Mutating a minibinder against a bacterial nucleotidyltransferase family protein

The target, a bacterial nucleotidyltransferase family protein or possibly one domain of it: MRPLSSDLREFIHLLNTKSVKYVIVGAWALAFHGRPRYTGDLDIFIAREQDNADRLMEVIEAFGFGQSGIKRDDFLRVDHVIQLGRAPNRIDILTGISGVAFDEAWESREQGSISDVAVFVISRELLIKNKRAANRDKDQADIKLLEKTRPPRS

The starting binder, 88 residues long: MKKAKEKFESLLRKFISKLSSDVKFKFNPSSPNLLSYSIEFDDKEDMELVLDFLEDFASFLEDDDDDGVFFRIELELPGGAPIIYVFA

Predicted structure:
Amino acid sequence: MRPLSSDLREFIHLLNTKSVKYVIVGAWALAFHGRPRYTGDLDIFIAREQDNADRLMEVIEAFGFGQSGIKRDDFLRVDHVIQLGRAPNRIDILTGISGVAFDEAWESREQGSISDVAVFVISRELLIKNKRAANRDKDQADIKLLEKTRPPRS
Amino acid sequence: MKKAKEKFESLLRKFISKLSSDVKFKFNPSSPNLLSYSIEFDDKEDMELVLDFLEDFASFLEDDDDDGVFFRIELELPGGAPIIYVFA
């Protein structure tokens, strides 16, 4: 698995130190549960709650995006995507994902490490559910990978 | 700021002129260091192509030329989730 860039590591560290409720989804979650491979963009599913939005604004300010026009209310809208564009990667902040409610993702979240950074990640089961609901061509291959690499438990 | 605005709009206008549908953008006056735009789409494929263009533009942008100017692009599709893409 390719290590996280310094910008991505910084952003996740800020999420943790500001106590933001989040789970990593998307390509990095796939890498966490499946085979390590190239991943570029960081996809972050967040709780759509007043306190969480306030904490996210602190992260945005600390990350250097305080004058980007990102507003607190951007994190409170249903099914909204806020994308921070900066080479070499993009950070996607999502208030909704297909087929999965934040509360269920949060309650089943897995705690682990990516590139020595502590992270909360969507469970394998809910990642599969999300990809089935999204139903894109690449999602079919990802589902097969996740089902094939499921760790043996008994 | 004025040069970044003219450069961005010129390139964006050229790109959207190649799209199959009539895509238009609107500049939203805001603060002196923020270039804010709204773009409405009729279909998702054009929105994805414009998002690819924005990512390319963002990757070529030099910070020294902008003096801390941010772009905020709101991409909207009727009945779909809006995307806010910010970059500097």
């Amino acid at each position: 698995m390719r290590p996280l860039s310094s910008d991505l590591r910084e952003f996740i560290h800020l999420l943790n130190t500001k106590s933001v409720k989040y789970v990593i989804v998307g390509a990095w979650a796939l890498a966490f549960h499946g085979r390590p491979r190239y991943t570029g963009d960081l996809d972050i599913f967040i709780a759509r709650e007043q306190d969480n939005a306030d904490r996210l604004m602190e992260v945005i300010e600390a990350f250097g995006f305080g004058q980007s026009g990102i507003k607190r209310d951007d994190f409170l809208r249903v099914d909204h995507v806020i994308q921070l564009g900066r080479a070499p990667n993009r950070i996607d902040i999502l208030t909704g994902i297909s087929g999965v409610a934040f509360d269920e993702a949060w309650e089943s979240r897995e705690q682990g490490s990516i590139s020595d950074v502590a992270v909360f990640v969507i469970s394998r089961e809910l990642l599969i559910k999300n990809k089935r609901a999204a139903n894109r061509d690449k999602d079919q291959a990802d589902i097969k990978l996740l089902e094939k690499t499921r760790p043996p438990r008994s | 700021m004025k040069k970044a605005k003219e450069k961005f709009e010129s390139l964006l206008r050229k790109f959207i002129s190649k799209l199959s549908s009539d895509v238009k953008f609107k500049f939203n006056p805001s603060s002196p260091n923020l270039l804010s735009y709204s773009i409405e789409f009729d279909d998702k494929e054009d929105m994805e192509l414009v998002l690819d263009f924005l990512e390319d533009f963002a990757s070529f942008l030099e910070d020294d030329d902008d003096d801390g100017v941010f772009f905020r692009i709101e991409l909207e599709l009727p009945g779909g989730a809006p995307i806010i893409y910010v970059f500097a």

The site centres on an exposed target strand, His80 to Leu84. The binder's fourth strand pairs with it, Ile84 and Val86 making backbone hydrogen bonds to target Val81, Gln83 and Gly85. Alongside, binder Leu34, Phe70 and Val86 rest on the target loop from Phe65 to Ile70. Salt bridges join binder Arg72 to target Asp74 and binder Glu55 to target Arg90.

Nothing here is measured in the lab: every structure and every effect comes from computational prediction. Each mutant is compared with its parent, the best design up to that point.

1. With Ser59→Asn, the binder's predicted affinity holds steady. Ser59, on the second helix, has no lasting contact with the target, while the larger Asn reaches target Ala87. That peripheral touch appears to be worth little, and the mutation is not kept.

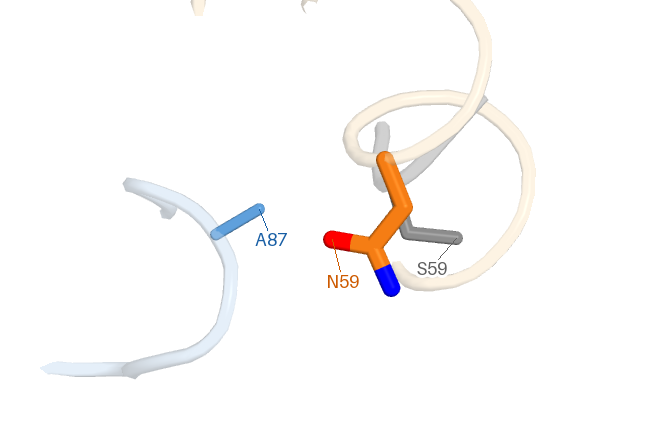
Ser59→Asn beside target Ala87, with the old side chain gray, the new one orange and the target blue. Throughout, dashed lines are the polar contacts of just the one model drawn; the discussion ignores those that don't recur across predictions.

2. For Asp63→Gln + Ile84→Asn + Val86→Asp, predicted binding drops sharply, and the complex can no longer be modelled reliably. In the parent, helical Asp63 stays clear of the target, but Ile84 lies against target Asp74 and His80, and Val86 against Phe65, Ser68, Ile70 and Leu84. A carboxylate in that largely hydrophobic patch is the likeliest culprit, although the three mutations cannot be separated. The parent stays.

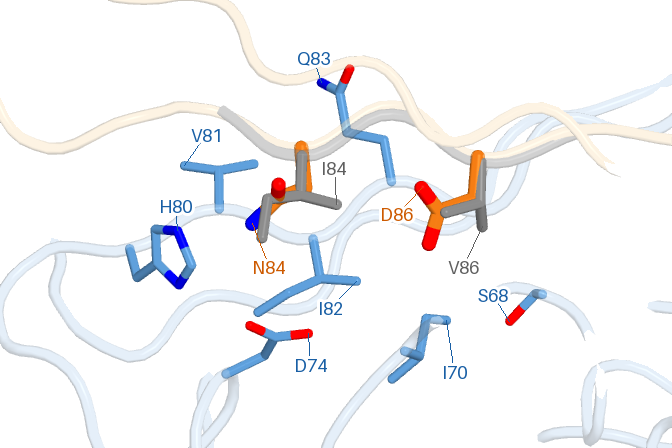
Val86→Asp and Ile84→Asn laid onto the parent's pose, near target Ser68, Ile70, Asp74 and His80 to Gln83.

3. In the Phe70→Leu + Arg72→Tyr + Ala88→Ser mutant, the modelled interaction is greatly weakened, again with no dependable pose. On the third strand, Phe70 had covered target Phe65, Gln67 and Ser68, and Arg72 had bonded to the Gly69 backbone and Asp74; terminal Ala88 only grazed Gly85. Changing both third-strand residues together may loosen the hold on the target loop. None is kept.

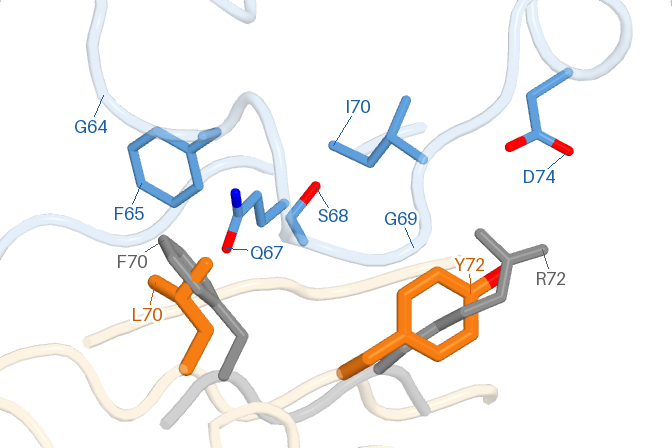
Arg72→Tyr and Phe70→Leu with target Phe65, Gln67 to Ile70 and Asp74.

4. Arg72→Gly + Ile84→Gln + Tyr85→His is predicted to leave the binder sticking about as before. Gly72 gives up all of the arginine's contacts, and His85 loses the tyrosine's packing on target Gly85 and Arg90. In exchange, Gln84 keeps the strand pairing and hydrogen-bonds to target Asp74 and His80, His85 bonds to Gln83, and binder Glu74 forms a salt bridge with target Arg77. Gains and losses plausibly cancel, and the parent is unchanged.

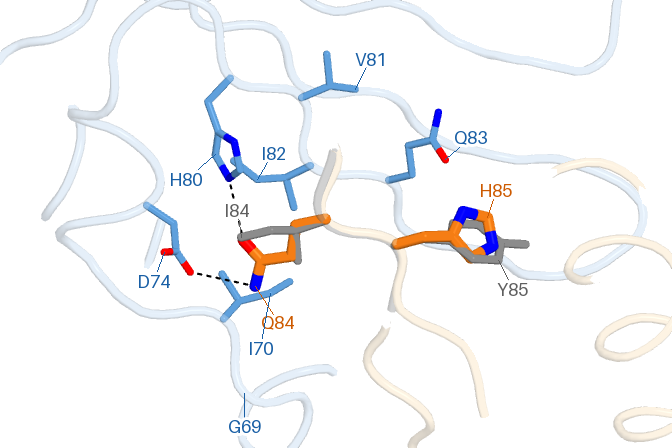
Ile84→Gln and Tyr85→His with target Asp74 and His80 to Gln83.

5. Given Phe70→Met, the model expects essentially unaltered binding. Met still lies on target Phe65 and Ser68, though it misses Gln67, and binder Val86 slips off target Leu84. A long, flexible hydrophobic chain seems an adequate substitute for the ring, but Phe is retained.

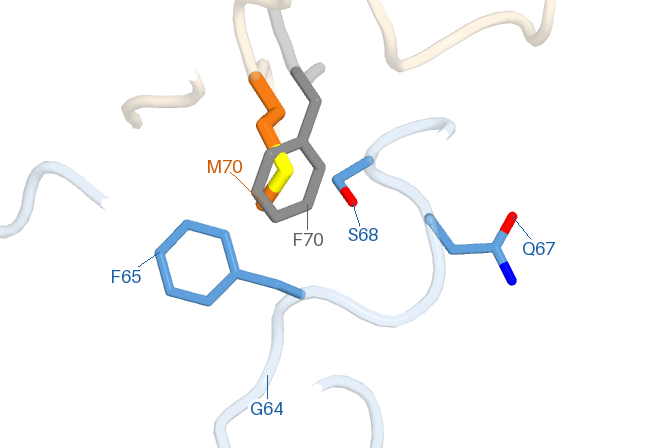
Phe70→Met beside target Gly64, Phe65, Gln67 and Ser68.

6. Through Ala81→Lys, predicted affinity falls steeply, and no trustworthy pose remains. Ala81, early in the fourth strand, sits against target Asp79. One might expect a lysine to suit an acidic neighbour, so the contacts do not explain this result. The mutation is dropped.

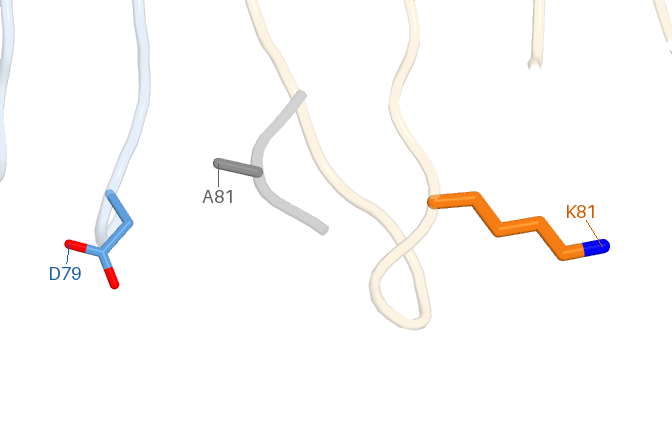
Ala81→Lys laid onto the parent's pose, next to target Asp79.

7. For Phe70→Leu alone, predicted binding goes down, and the binder's placement becomes uncertain. This mutation may therefore account for part of the loss in mutant 3. Since Met is tolerated, the position probably needs reach or shape more than aromaticity: the shorter, branched Leu may fit poorly over target Phe65 and Ser68. Phe stays.

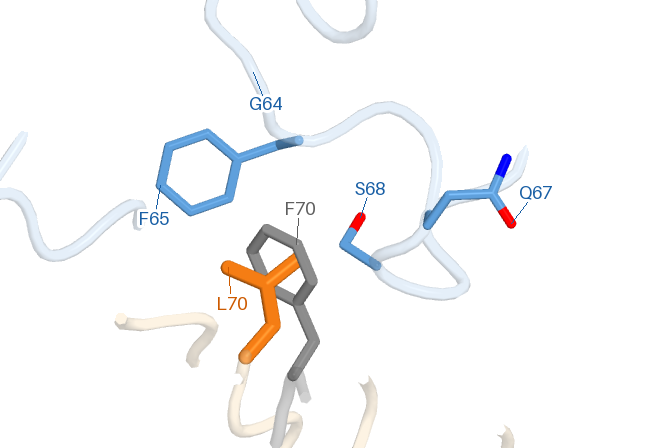
Phe70→Leu beside target Gly64, Phe65, Gln67 and Ser68.

8. In the Pro82→Lys mutant, the predicted interaction is strengthened. Proline rests on target His80 but has no amide hydrogen to offer a neighbouring strand. Lys keeps that contact and makes backbone hydrogen bonds with target Asp79 and Val81, extending the pairing, which is probably the main benefit. A few packing contacts along the strand are lost, while binder Ile84 gains target Ile82 and binder Ala58 engages target Arg86. This becomes the parent.

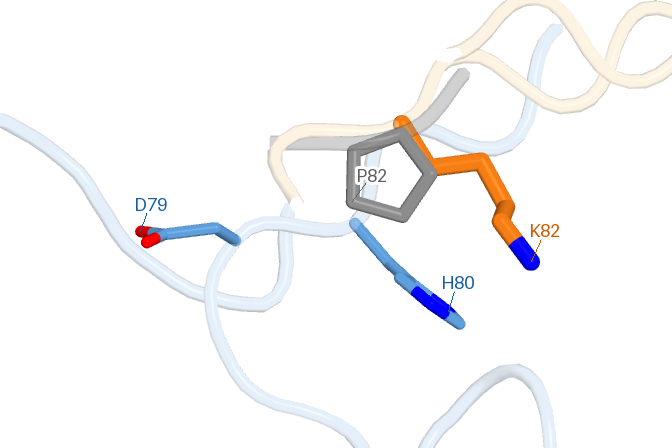
Pro82→Lys with target Asp79 and His80.

9. Leu34→Ile + Ala81→Leu + Lys82→Glu is expected to make the binder stick less tightly. On the second strand, Ile34 shifts from target Ser68 and Gly69 to Gln67 and Ser68, while Leu81 finds target Arg77 and His80. Glu82 loses the newly made backbone bonds, and binder Ala58 leaves target Arg86. Repulsion between Glu82 and target Asp79 could be fraying the strand, but no mutant tests it alone. All three are discarded.

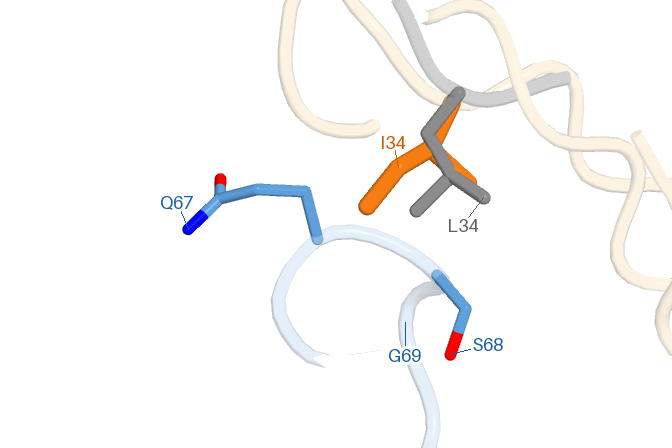
Leu34→Ile beside target Gln67, Ser68 and Gly69.

10. Given Val86→Ala, predicted binding is about the same. Ala keeps the backbone bonds to target Gln83 and Gly85 and still touches Phe65 and Ile70, though not Ser68. Elsewhere, binder Ala58 loses target Arg86 while Tyr85 and Phe87 settle on target Gly85. Size seems negotiable here, consistent with charge being the trouble in mutant 2. Val is retained.

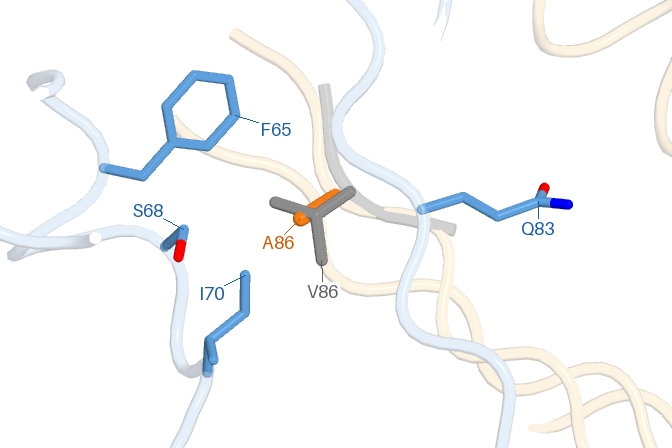
Val86→Ala among target Phe65, Ser68, Ile70 and Gln83.

11. With Ala81→Asn, modelled affinity holds steady. Like Ala in this parent, Asn only brushes target Asp79. Binder Glu62 picks up target Arg86 and Val86 regains Leu84, without evident benefit, so the parent stands.

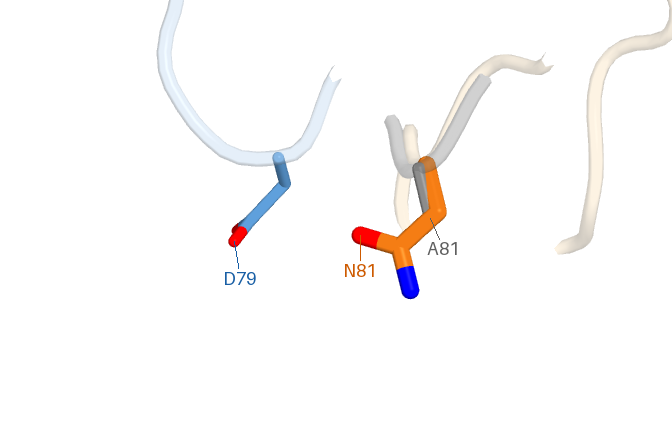
Ala81→Asn next to target Asp79.

12. For Ala81→Trp, predicted binding also stays put. The indole lies against target Asp79 and Val81, so there is room for bulk but apparently no reward. This argues against size alone explaining the Lys result, although that was on the Pro82 parent. Trp is not kept.

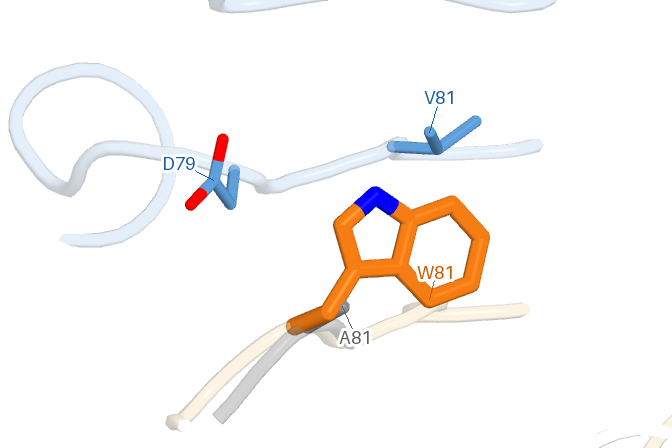
Ala81→Trp against target Asp79 and Val81.

13. In the Ala88→Arg mutant, the modelled interaction is stronger. The terminal Ala hardly meets target Arg86, whereas Arg bonds to it through its own backbone and extends its side chain to the backbone of target Gly64. Binder Glu55 gains a hydrogen bond to target Gln83, as Ile83 loses its contact there. The long hydrogen-bond donor probably helps tether the end of the strand. This is the new parent.

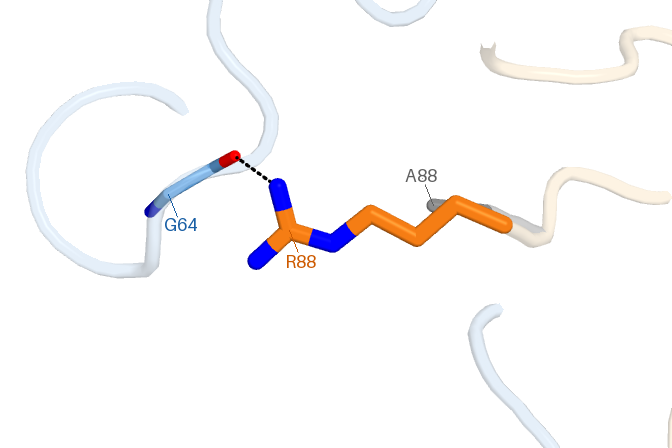
Ala88→Arg with target Gly64.

14. Ala58→Tyr is predicted to loosen the binder's grip. Ala58, on the second helix, touches target Arg86 and bonds to it through the backbone. Tyr spreads over target Gly85, Arg86 and Ala87 and bonds to the Ala87 backbone, but the original bond disappears, as do those from binder Glu55, Leu61 and Tyr85. The ring probably displaces a close-fitting polar network. Ala stays.

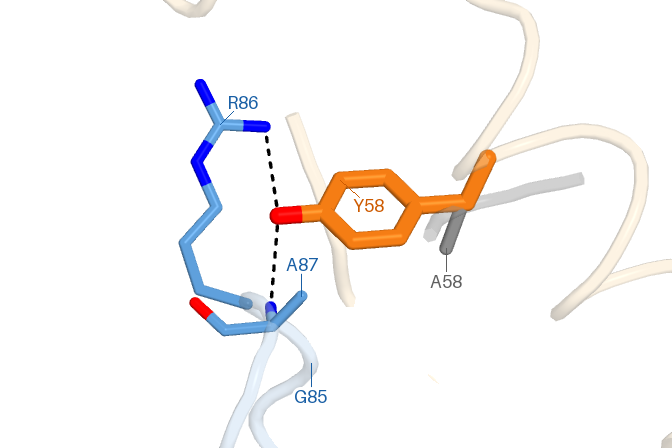
Ala58→Tyr against target Gly85, Arg86 and Ala87.

15. Given Leu12→Arg + Ala81→Gly + Tyr85→Gln, the model expects improved binding. Position 12, on the first helix, is away from the target, and Gly81 skims target Asp79 as Ala did. Gln85 exchanges the tyrosine's bond to the target Gly85 backbone for one to Gln83. Binder Ile83 takes up target Gln83 as Glu55 releases it, and Phe87 meets target Arg86. The pairing of the two glutamines is an attractive explanation, but the credit cannot be divided. All three are carried forward.

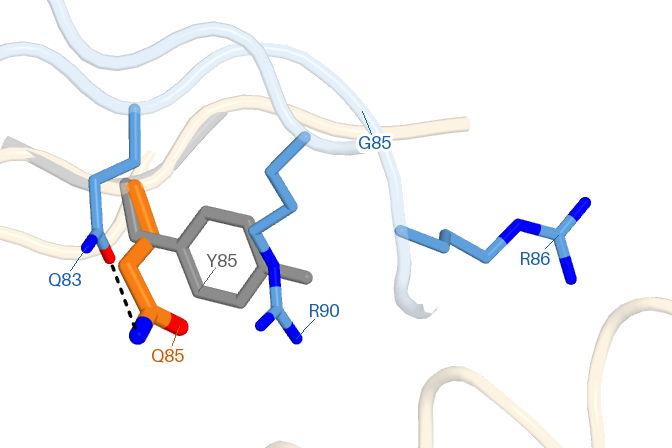
Tyr85→Gln with target Gln83, Gly85, Arg86 and Arg90.

16. With Arg72→Lys, predicted affinity falls sharply. Lys still bonds to the target Gly69 backbone but loses the Asp74 salt bridge. The bridge from binder Glu55 to target Arg90 also goes, as does Ile84's packing on target His80. Arginine's forked guanidinium can probably serve Gly69 and Asp74 together, as a single amine cannot. Mutant 4 tolerated Gly here, perhaps because Gln84 took over Asp74. Arg is kept.

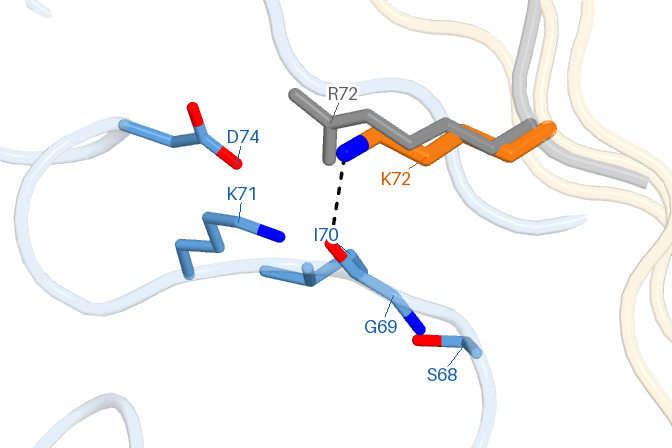
Arg72→Lys with target Ser68 to Lys71 and Asp74.

The best design is mutant 15, carrying Leu12→Arg + Ala81→Gly + Pro82→Lys + Tyr85→Gln + Ala88→Arg. It has a confidently modelled interface and is predicted to bind far better than the starting binder.

Its sequence: MKKAKEKFESLRRKFISKLSSDVKFKFNPSSPNLLSYSIEFDDKEDMELVLDFLEDFASFLEDDDDDGVFFRIELELPGGGKIIQVFR

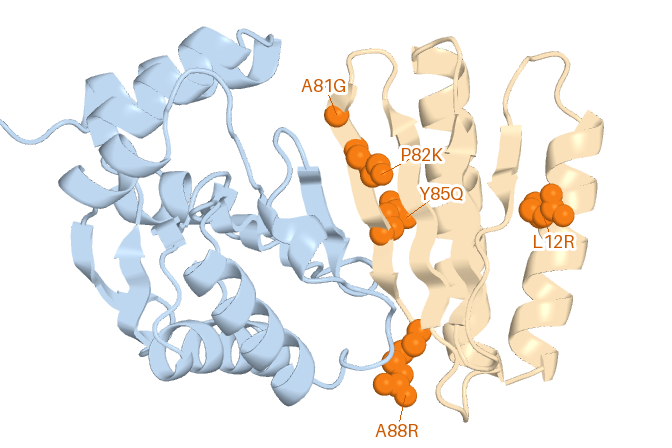
The final complex, target pale blue and binder pale orange, with side chains that differ from the start as orange spheres.

Against this target, the predictions favor a binder strand paired continuously with the stretch from Asp79 to Gly85. Binder position 82 needs a free backbone amide, with Lys preferred to Pro and Glu suspect. Position 84 works as Ile, or possibly Gln, and 86 as a small hydrophobic residue facing target Phe65 and Ile70. Gln85 suits target Gln83, though it was tested only in combination. Arg is favored at 88, even though its bond to target Gly64 does not persist in the final model.

Around that strand, the predictions favor Phe or Met at binder position 70, Arg at 72 to span target Gly69 and Asp74, and a small residue at 58 beside target Arg86. They argue against Leu70, Lys72, Tyr58, Lys81 (at least next to Pro82) and probably Asp86. Merely adding contact at the rim, as Asn59 and Trp81 do, brings no predicted gain.